# Lab notebook: a minibinder against flavin reductase

The binder covers a surface of the target that mixes exposed greasy and aromatic side chains with several arginines. Helical segments supply part of this patch; neighbouring strands and loops supply the rest. The target is flavin reductase from Micrococcales, and the sequence used may be one domain of it.

Target, flavin reductase: MSEAVDVPDVDPDEYRQVIGRFASGVTVVTTRDGRLDHAMTANALMSVSLDPVLLCLSVECEARFHDAVVEAGVWGVSILPSSARATAAWLSTRGRPLHGQLERIPHTYGPATGVPLLDDSLALLECRTVDTHPAGDHTLLVGHVVWMATTEHPGDALVYYRGQFGALP

Starting binder, 80 residues: SELEEKKKEFLEEFREIVKDIVKHPHSGNFSLLNEESLTNHLTAVAEFLVENFDGDDEEEKEKLLEEAKEIIKEVIKENQ

In silico complex, binder last:
């Protein structure tokens, strides 16, 4: 029997510095739990497949969003312009009030799943979860893209690079 | 005055938000790895909350934002 040799784990704080060199776009992911809207800023998102069209989202198990999105089985992705930096920072904040998460943030409910989608966005997607995978302290959600659109928003993309929000012209 | 009382309450609530973020700097899918990124993030949170503070006086909001930025500096210093 092969017992795993205890390989020392890398330091998570050092890892965060290293992986932060991998610039990313920024999204707000959303779901609806009954009549409660849930929103969270996310950049742990990747395109997975074109046949079927699949998207993957990584959600921390202890995030309030986690249980809501797993229960709902549907979720929205709002790809953010740089003008949405303040909204992105707020929706990444732990301890936000449970109710009215989108009260001061203009949004429209998606035609396919009814999840909220942010009006101030470069692109929008709606997903139905087709699979989930535990991954350490996160759950990976694989979603089938069931609706999508680009907008006419003229702004730059919001990016996250080395722990800071920035813009890509 | 009623406005000054509302500003005081806003700033006290903001201070608690800052303390929580500084204590748990890796909440959600974003990591606040150092003082610069933490300050950048907290400043963006302050901007959001000040923009949503009741009132349309831009000068008042600018002053409130500067007070919020001072709170950010104070809390970060206290946590070092």
């Amino acid at each position: 029997m092969s017992e795993a040799v205890d390989v020392p784990d890398v330091d998570p704080d050092e890892y965060r510095q290293v992986i932060g060199r991998f610039a990313s776009g920024v999204t707000v992911v959303t779901t609806r739990d009954g009549r409660l809207d849930h929103a969270m800023t996310a950049n742990a998102l990747m395109s997975v497949s074109l046949d079927p069209v699949l998207l993957c989202l990584s959600v921390e198990c202890e995030a309030r969003f986690h249980d809501a999105v797993v229960e709902a089985g549907v979720w929205g992705v709002s790809i953010l312009p740089s003008s949405a930096r303040a909204t992105a920072a707020w929706l990444s904040t732990r301890g936000r009030p449970l109710h009215g998460q989108l009260e001061r943030i203009p949004h429209t409910y998606g035609p396919a799943t009814g999840v909220p989608l942010l009006d101030d966005s470069l692109a929008l997607l709606e997903c139905r979860t087709v699979d989930t995978h535990p991954a350490g302290d996160h759950t990976l959600l694989v979603g089938h893209v069931v609706w999508m659109a680009t907008t006419e928003h003229p702004g730059d993309a919001l990016v996250y690079y080395r722990g800071q929000f920035g813009a890509l012209p | 005055s009623e406005l000054e009382e509302k500003k005081k309450e806003f700033l006290e609530e903001f201070r608690e938000i800052v303390k929580d973020i500084v204590k748990h700097p890796h909440s959600g899918n974003f990591s606040l790895l150092n003082e610069e990124s933490l300050t950048n993030h907290l400043t963006a949170v302050a901007e959001f909350l000040v923009e949503n503070f009741d009132g349309d006086d831009e000068e008042e909001k600018e002053k409130l934002l500067e007070e919020a930025k001072e709170i950010i500096k104070e809390v970060i210093k206290e946590n070092q």

On the target, Trp90 is the greasy centre of one helix, flanked by Ala86, Thr87 and Ala89, with Ile105 nearby. Thr41, Asn43, Tyr160 and Phe165 line a second pocket. Arg16, Arg85 and Arg104 bring positive charge. The binder answers with a loop, residues 26 to 33, and a helix running through residue 52. Phe30 fills the pocket, Phe48 lies against Trp90 and Ile105, and Asp54 forms a salt bridge with Arg104.

Everything said here about structure and binding is a structure prediction model's reasonable guess; none of it has been measured.

## Asparagine 29 to lysine, phenylalanine 48 to leucine

The complex formed by the target and the binder bearing asparagine 29 to lysine and phenylalanine 48 to leucine is likely far looser than with the current lead, the starting binder. Asn29 sits in the loop and only grazes the target around Asn43 and His138. Phe48, on the helix, covers target Ala86, Thr87, Trp90 and Ile105. In the mutant neither new side chain is placed with confidence. Leucine lacks the aromatic ring that faces Trp90, which may matter, but the lysine came along and the two effects can't be separated. The lead stays.

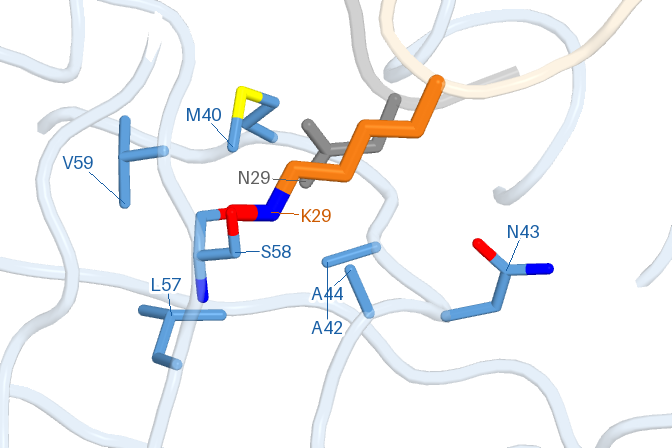
Asparagine 29 to lysine, with the old side chain in gray, the new one in orange, and the target's Met40, Asn43, Ala44 and Ser58 among the residues in blue. The close-ups each come from a single predicted structure, whose polar contacts are dashed; the text follows the consensus of the predictions, so the two can differ.

## Aspartate 20 to tyrosine, glutamate 47 to aspartate

Binder with aspartate 20 to tyrosine and glutamate 47 to aspartate: predicted to be a weaker hit than the current lead. Tyr20 gains a contact with target Arg94, which Asp20 merely brushed. On the other helix, Glu47 held a salt bridge with target Arg85, and Asp47 makes no lasting contact. Aspartate keeps the charge but is shorter, so it probably falls short of the arginine. Binder Asn40 and Ala44 also lose their contacts with target Gln164 and Arg85. The lead is unchanged.

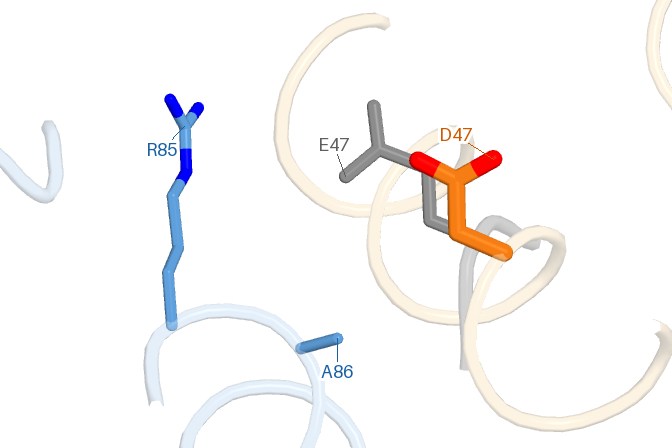
Glutamate 47 to aspartate, beside the target's Arg85 and Ala86.

## Asparagine 29 to glutamate, alanine 44 to tyrosine

The variant with asparagine 29 to glutamate and alanine 44 to tyrosine looks like a better binder than the current lead, by prediction. Glu29 now rests on target Ala44 and hydrogen-bonds to His138, where asparagine had only light contacts. On the helix, binder Ala44 touched Arg85 alone; Tyr44 reaches both Arg85 and Phe165. The larger aromatic side chain plausibly covers more of the target.

There is a price: Glu47 loses its salt bridge with Arg85, and Asn40 loses its contacts with Arg85 and Gln164. The net prediction is still favourable, though the two mutations share the credit. This mutant becomes the current lead.

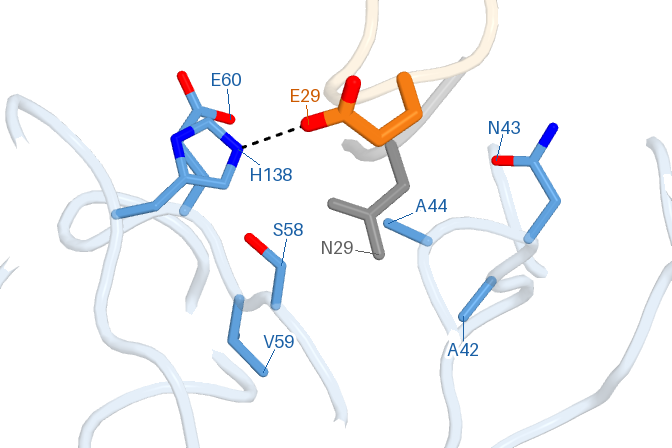
Asparagine 29 to glutamate, near the target's Ala44, Ser58, Glu60 and His138.

## Serine 31 to glutamate, phenylalanine 48 to threonine

Annotation // serine 31 to glutamate, phenylalanine 48 to threonine // probably a far worse binder, as modelled. Ser31 hydrogen-bonds to target Arg16 with its side chain and to Tyr160 through its backbone. Phe48 still covers Trp90 and its neighbours. Neither replacement settles into a position the model trusts. Threonine is smaller and has no ring, so it likely leaves the greasy surface around Trp90 poorly covered. Glutamate 31 may contribute too. The mutant is dropped.

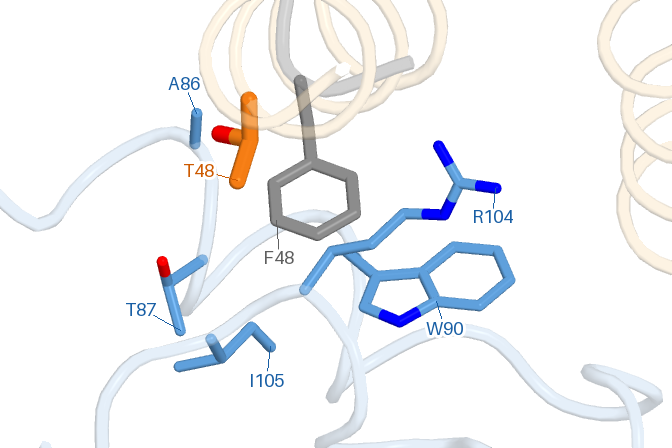
Phenylalanine 48 to threonine, facing the target's Ala86, Thr87, Trp90 and Ile105.

## Glycine 28 to lysine, tyrosine 44 to asparagine

The complex formed by the target and the binder bearing glycine 28 to lysine and tyrosine 44 to asparagine is likely looser than with the current lead. Lys28 gains a good deal on paper: a salt bridge with target Asp137 and contacts with Glu60 and His138. Asn44 hydrogen-bonds to Arg85 and touches Ala89, but the contact with Phe165 is gone.

Even the return of the Glu47 salt bridge with Arg85 doesn't rescue the prediction. Asparagine is small and polar, a plausible poor substitute for tyrosine beside Phe165. The loop also shifts: Glu29 leaves Ala44, and Ser31 loses its hydrogen bond to Arg16. The lead stays.

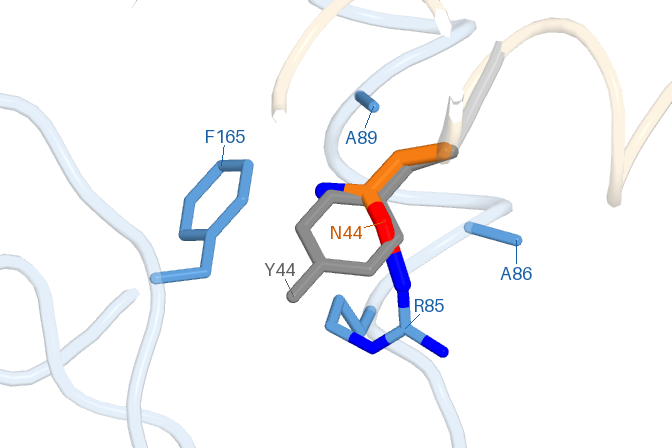
Tyrosine 44 to asparagine, by the target's Arg85, Ala89 and Phe165.

## Leucine 32 to phenylalanine, phenylalanine 48 to tyrosine

Binder with leucine 32 to phenylalanine and phenylalanine 48 to tyrosine: predicted to be a comparable hit to the current lead. Leu32 only skims target Tyr160, and Phe32 makes no stable contact at all. Tyr48 keeps every neighbour that Phe48 had: Ala86, Thr87, Trp90 and Ile105. Keeping an aromatic ring here probably preserves the fit. With no predicted gain, the mutant isn't carried forward.

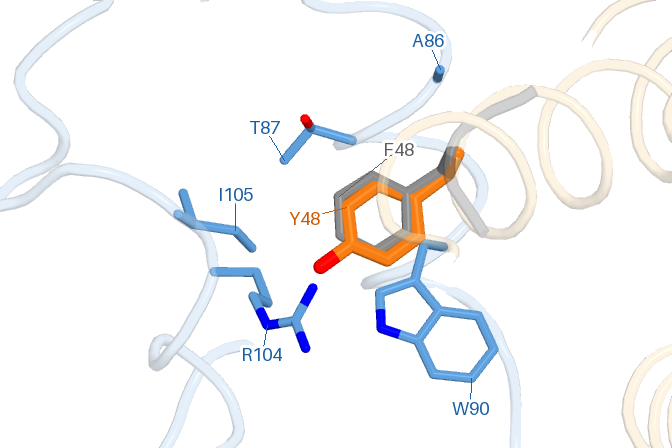
Phenylalanine 48 to tyrosine, against the target's Ala86, Thr87, Trp90 and Ile105.

## Serine 31 to tyrosine, asparagine 52 to tryptophan

The variant with serine 31 to tyrosine and asparagine 52 to tryptophan looks like neither a better nor a worse binder than the current lead, by prediction. Tyr31 gives up the side-chain hydrogen bond to target Arg16 but adds contact with Ile19, and its backbone still bonds to Tyr160. Trp52 keeps both the backbone hydrogen bond and the packing that Asn52 had with Arg104. Asp54 loses its salt bridge with that arginine. These gains and losses may simply cancel. The lead is kept.

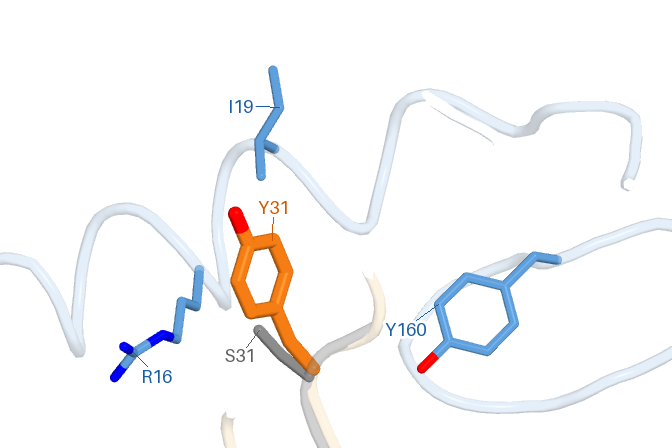
Serine 31 to tyrosine, among the target's Arg16, Ile19 and Tyr160.

## Glutamate 36 to glutamine, serine 37 to valine

Annotation // glutamate 36 to glutamine, serine 37 to valine // probably a worse binder, as modelled. In the current lead Glu36 makes slight contact with target Gln164, and Gln36 does no more. Val37 keeps Ser37's contact with Gly163 and adds Gln164. The losses lie in the loop: Phe30 leaves Val26, Ser31 loses its hydrogen bond to Arg16, and Leu33 leaves Arg162 while touching Asp13 instead. The local contacts at the mutated positions don't explain the decline. The mutant is set aside.

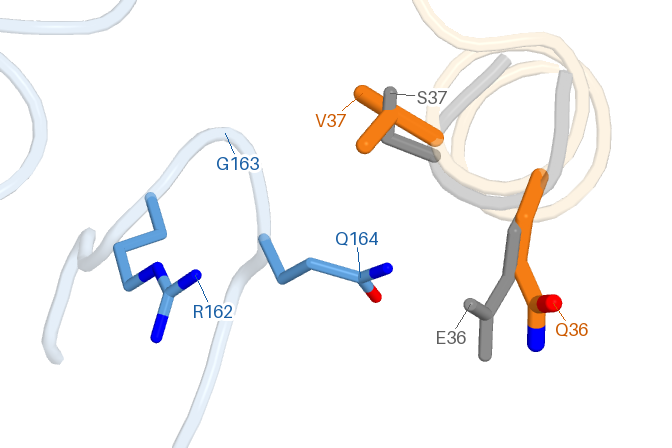
Glutamate 36 to glutamine and serine 37 to valine, near the target's Arg162, Gly163 and Gln164.

## Glutamate 29 to glutamine, leucine 49 to tyrosine

The complex formed by the target and the binder bearing glutamate 29 to glutamine and leucine 49 to tyrosine is likely looser than with the current lead. Gln29 stays on target Ala44 but trades the hydrogen bond to His138 for one to the backbone of Ser58. Leu49 rested on Trp90, and Tyr49 finds no steady partner. Losing that greasy contact is a reasonable suspect, though the neutral glutamine could also play a part. The lead stays.

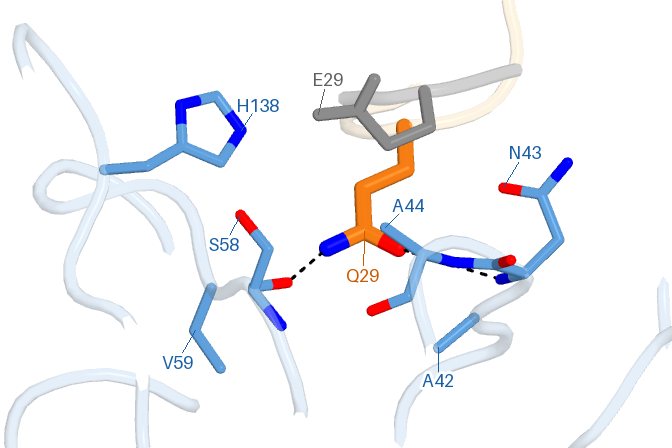
Glutamate 29 to glutamine, around the target's Asn43, Ala44, Ser58 and His138.

## Glutamate 29 to methionine, phenylalanine 48 to leucine

Binder with glutamate 29 to methionine and phenylalanine 48 to leucine: predicted to be a far weaker hit than the current lead. Glu29's contacts with target Ala44 and His138, and Phe48's with the Trp90 region, give way to side chains the model can't place reliably. Leucine 48 again lacks an aromatic ring, which fits a poor match to this surface. Methionine also removes the charge at position 29, so the blame remains shared. The mutant is dropped.

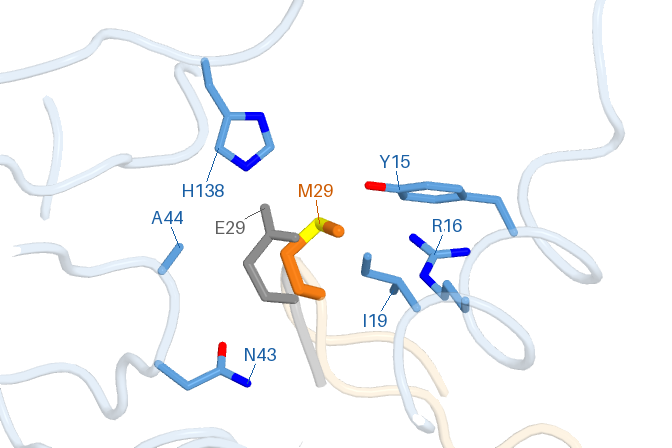
Glutamate 29 to methionine, near the target's Tyr15, Arg16, Ala44 and His138.

## Histidine 24 to glutamine, phenylalanine 30 to methionine

The variant with histidine 24 to glutamine and phenylalanine 30 to methionine looks like neither a better nor a worse binder than the current lead, by prediction. Gln24 picks up a hydrogen bond to target Arg94, which His24 only grazed. Met30 remains in the pocket with Thr41, Asn43, Tyr160 and Phe165 but loses Val26 and Ala42. Methionine is greasy too, so it probably fills much of the same space. Glu29 leaves Ala44 and Ser31 loses its hydrogen bond to Arg16, without a visible penalty overall. The lead is unchanged.

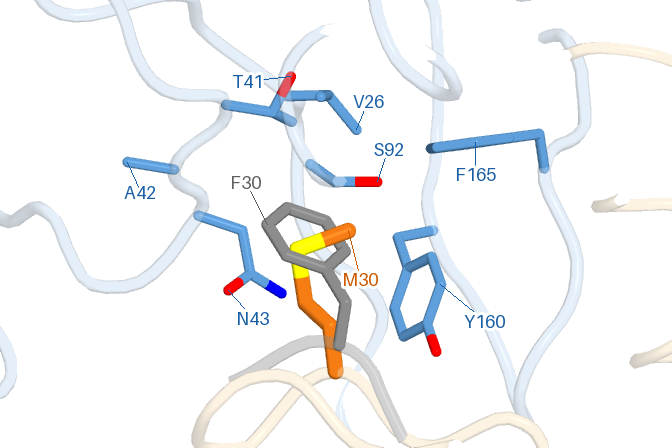
Phenylalanine 30 to methionine, in the pocket formed by the target's Thr41, Asn43, Tyr160 and Phe165.

## Serine 31 to alanine, glutamate 36 to serine

Annotation // serine 31 to alanine, glutamate 36 to serine // probably a worse binder, as modelled. Ala31 still touches target Arg16 and bonds to Tyr160 through its backbone, but has no hydroxyl to hydrogen-bond with Arg16. That loss alone is a weak explanation, since the Tyr31 mutant shared it and came out level. Ser36 touches Gln164 as lightly as Glu36 did, and Glu29 leaves Ala44. The contacts don't settle the cause. The lead stays.

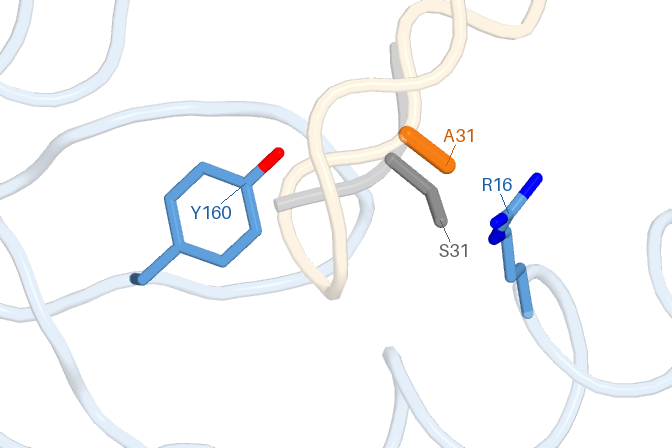
Serine 31 to alanine, beside the target's Arg16 and Tyr160.

## Phenylalanine 30 to tryptophan, leucine 49 to phenylalanine

The complex formed by the target and the binder bearing phenylalanine 30 to tryptophan and leucine 49 to phenylalanine is likely looser than with the current lead. Trp30 keeps most of the pocket, adds target Ser92, and hydrogen-bonds to the backbone of Thr41. Phe49 still rests on Trp90. Around them, however, Glu29 leaves Ala44, Ser31 loses its hydrogen bond to Arg16, and Leu33 leaves Arg16. Tryptophan's extra bulk may push the loop out of place. The mutant isn't kept.

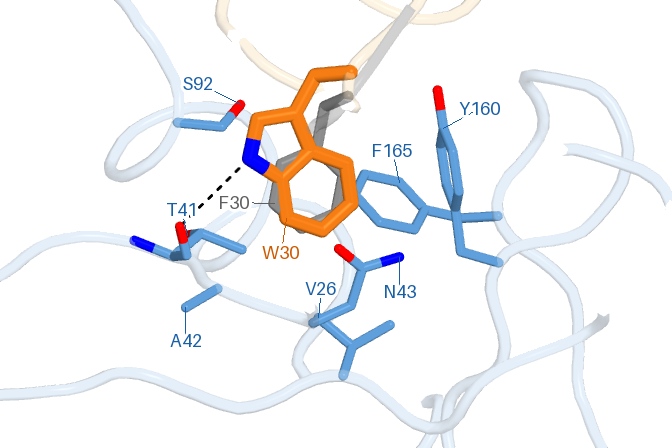
Phenylalanine 30 to tryptophan, among the target's Thr41, Asn43, Ser92, Tyr160 and Phe165.

## Valine 45 to asparagine, asparagine 52 to tryptophan

Binder with valine 45 to asparagine and asparagine 52 to tryptophan: predicted to be a weaker hit than the current lead. Val45 lies against target Ala89 and Trp90. Asn45 keeps Trp90, loses Ala89 and gains a hydrogen bond to Thr93. Trp52 still touches Arg104 but no longer bonds to it through its backbone. A polar side chain is probably a poor match for the greasy surface under position 45, though Trp52 may share the blame. The lead stays.

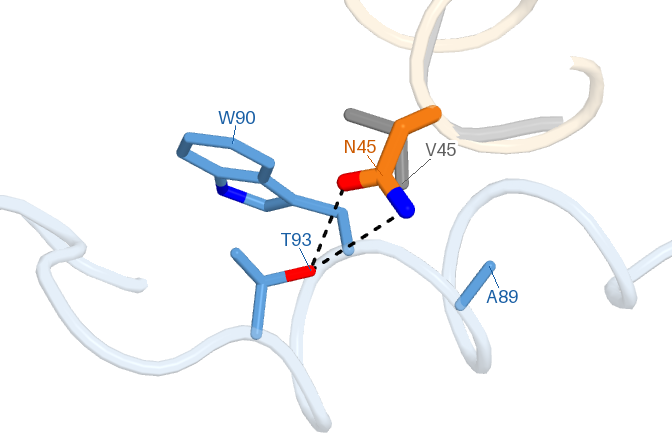
Valine 45 to asparagine, over the target's Ala89, Trp90 and Thr93.

## Serine 31 to glycine, leucine 32 to proline

The variant with serine 31 to glycine and leucine 32 to proline looks like a better binder than the current lead, by prediction. Gly31 has no side chain to offer, yet its backbone hydrogen-bonds to both target Arg16 and Tyr160. Pro32 adds another backbone bond to Arg16, and so does Glu29. Ser27 gains a hydrogen bond to Glu60.

Some contacts go: Glu29 leaves Ala44, and Phe30 swaps Val26 and Ala42 for Ser92. The likely benefit is a loop whose backbone engages Arg16 more fully, but the two mutations aren't separated. This mutant is the new current lead.

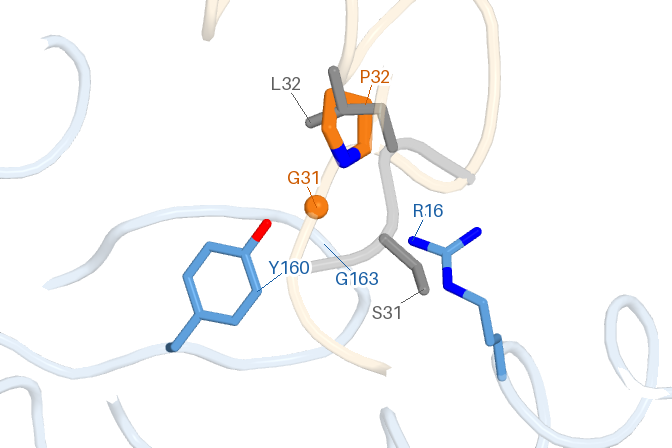
Serine 31 to glycine and leucine 32 to proline, near the target's Arg16, Tyr160 and Gly163.

## Serine 27 to glycine, valine 45 to asparagine

Annotation // serine 27 to glycine, valine 45 to asparagine // probably a far worse binder, as modelled. Gly27 cannot make the side-chain hydrogen bond that Ser27 offers target Glu60. Asn45 again loses Ala89 and bonds to Thr93. The loop suffers as well: His26 leaves Arg16, and the backbones of Gly28 and Glu29 lose their hydrogen bonds to it. Phe30's recovered contacts with Val26 and Ala42 don't make up for this. Lost polar contacts at 27 and a polar side chain on a greasy surface at 45 may both contribute. The lead stays.

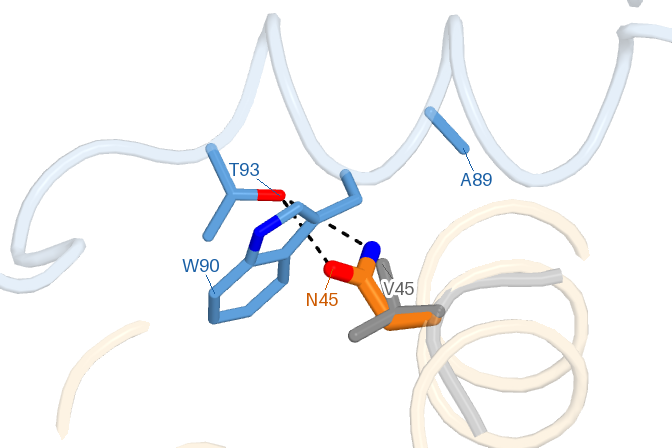
Valine 45 to asparagine in this later lead, with the target's Ala89, Trp90 and Thr93.

## Serine 27 to glycine, asparagine 52 to glutamine

The complex formed by the target and the binder bearing serine 27 to glycine and asparagine 52 to glutamine is likely looser than with the current lead. Gln52 preserves both the backbone hydrogen bond and the packing with target Arg104. Gly27 loses the bond to Glu60 and touches nothing steadily, while His26 and the backbone of Glu29 let go of Arg16. The contact losses therefore gather around position 27, which makes glycine the likelier cause, though not a proven one. The lead is unchanged.

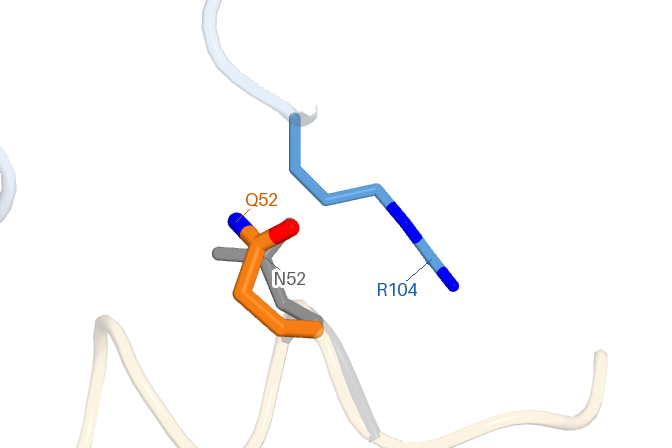
Asparagine 52 to glutamine, beside the target's Arg104.

## The best design

The overall best is the lead carrying asparagine 29 to glutamate, serine 31 to glycine, leucine 32 to proline and alanine 44 to tyrosine. It is predicted to bind far better than the starting binder, and its modelled interface is confident.

Final binder: SELEEKKKEFLEEFREIVKDIVKHPHSGEFGPLNEESLTNHLTYVAEFLVENFDGDDEEEKEKLLEEAKEIIKEVIKENQ

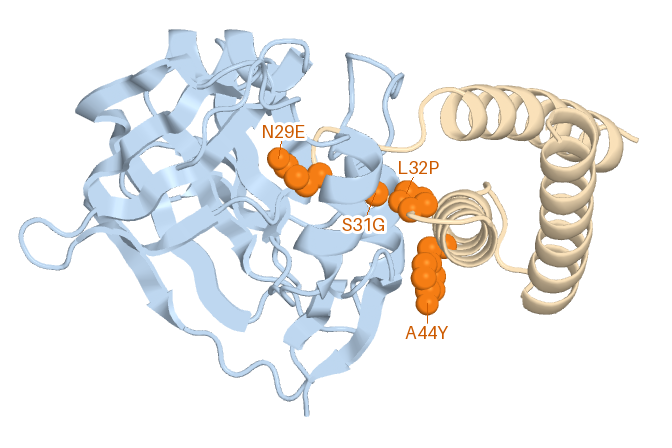
The whole final complex, with the target in pale blue, the binder in pale orange, and the side chains that differ from the start as orange spheres.

## What this target wants from a binder

The predictions favor an aromatic side chain at binder position 48, over target Trp90 and Ile105. Phenylalanine and tyrosine rank alike, while every mutant with leucine or threonine there falls far behind, always with a second mutation present. Near the same tryptophan, keep valine at 45 and leucine at 49. Asparagine at 45, and tyrosine or phenylalanine at 49, appear only in mutants that lose ground.

At position 44, tyrosine is favored for spanning Arg85 and Phe165. At position 30, a greasy side chain suits the pocket: phenylalanine serves well, methionine seems tolerated, and tryptophan is doubtful.

In the loop, the favored pattern is serine at 27, glutamate at 29, glycine at 31 and proline at 32, with backbone hydrogen bonds gathering on Arg16. Avoid lysine or methionine at 29 and glutamate at 31, with the caution that each was tried alongside a damaging change at 48. Position 52 mainly serves Arg104 through its backbone, so its side chain looks less critical.

A new contact is no guarantee. Lysine 28 gained a salt bridge in a mutant that still lost ground, and the first improved lead gave one up. The predictions favor protecting the greasy core and the loop's hold on Arg16 before chasing extra polar contacts at the edge.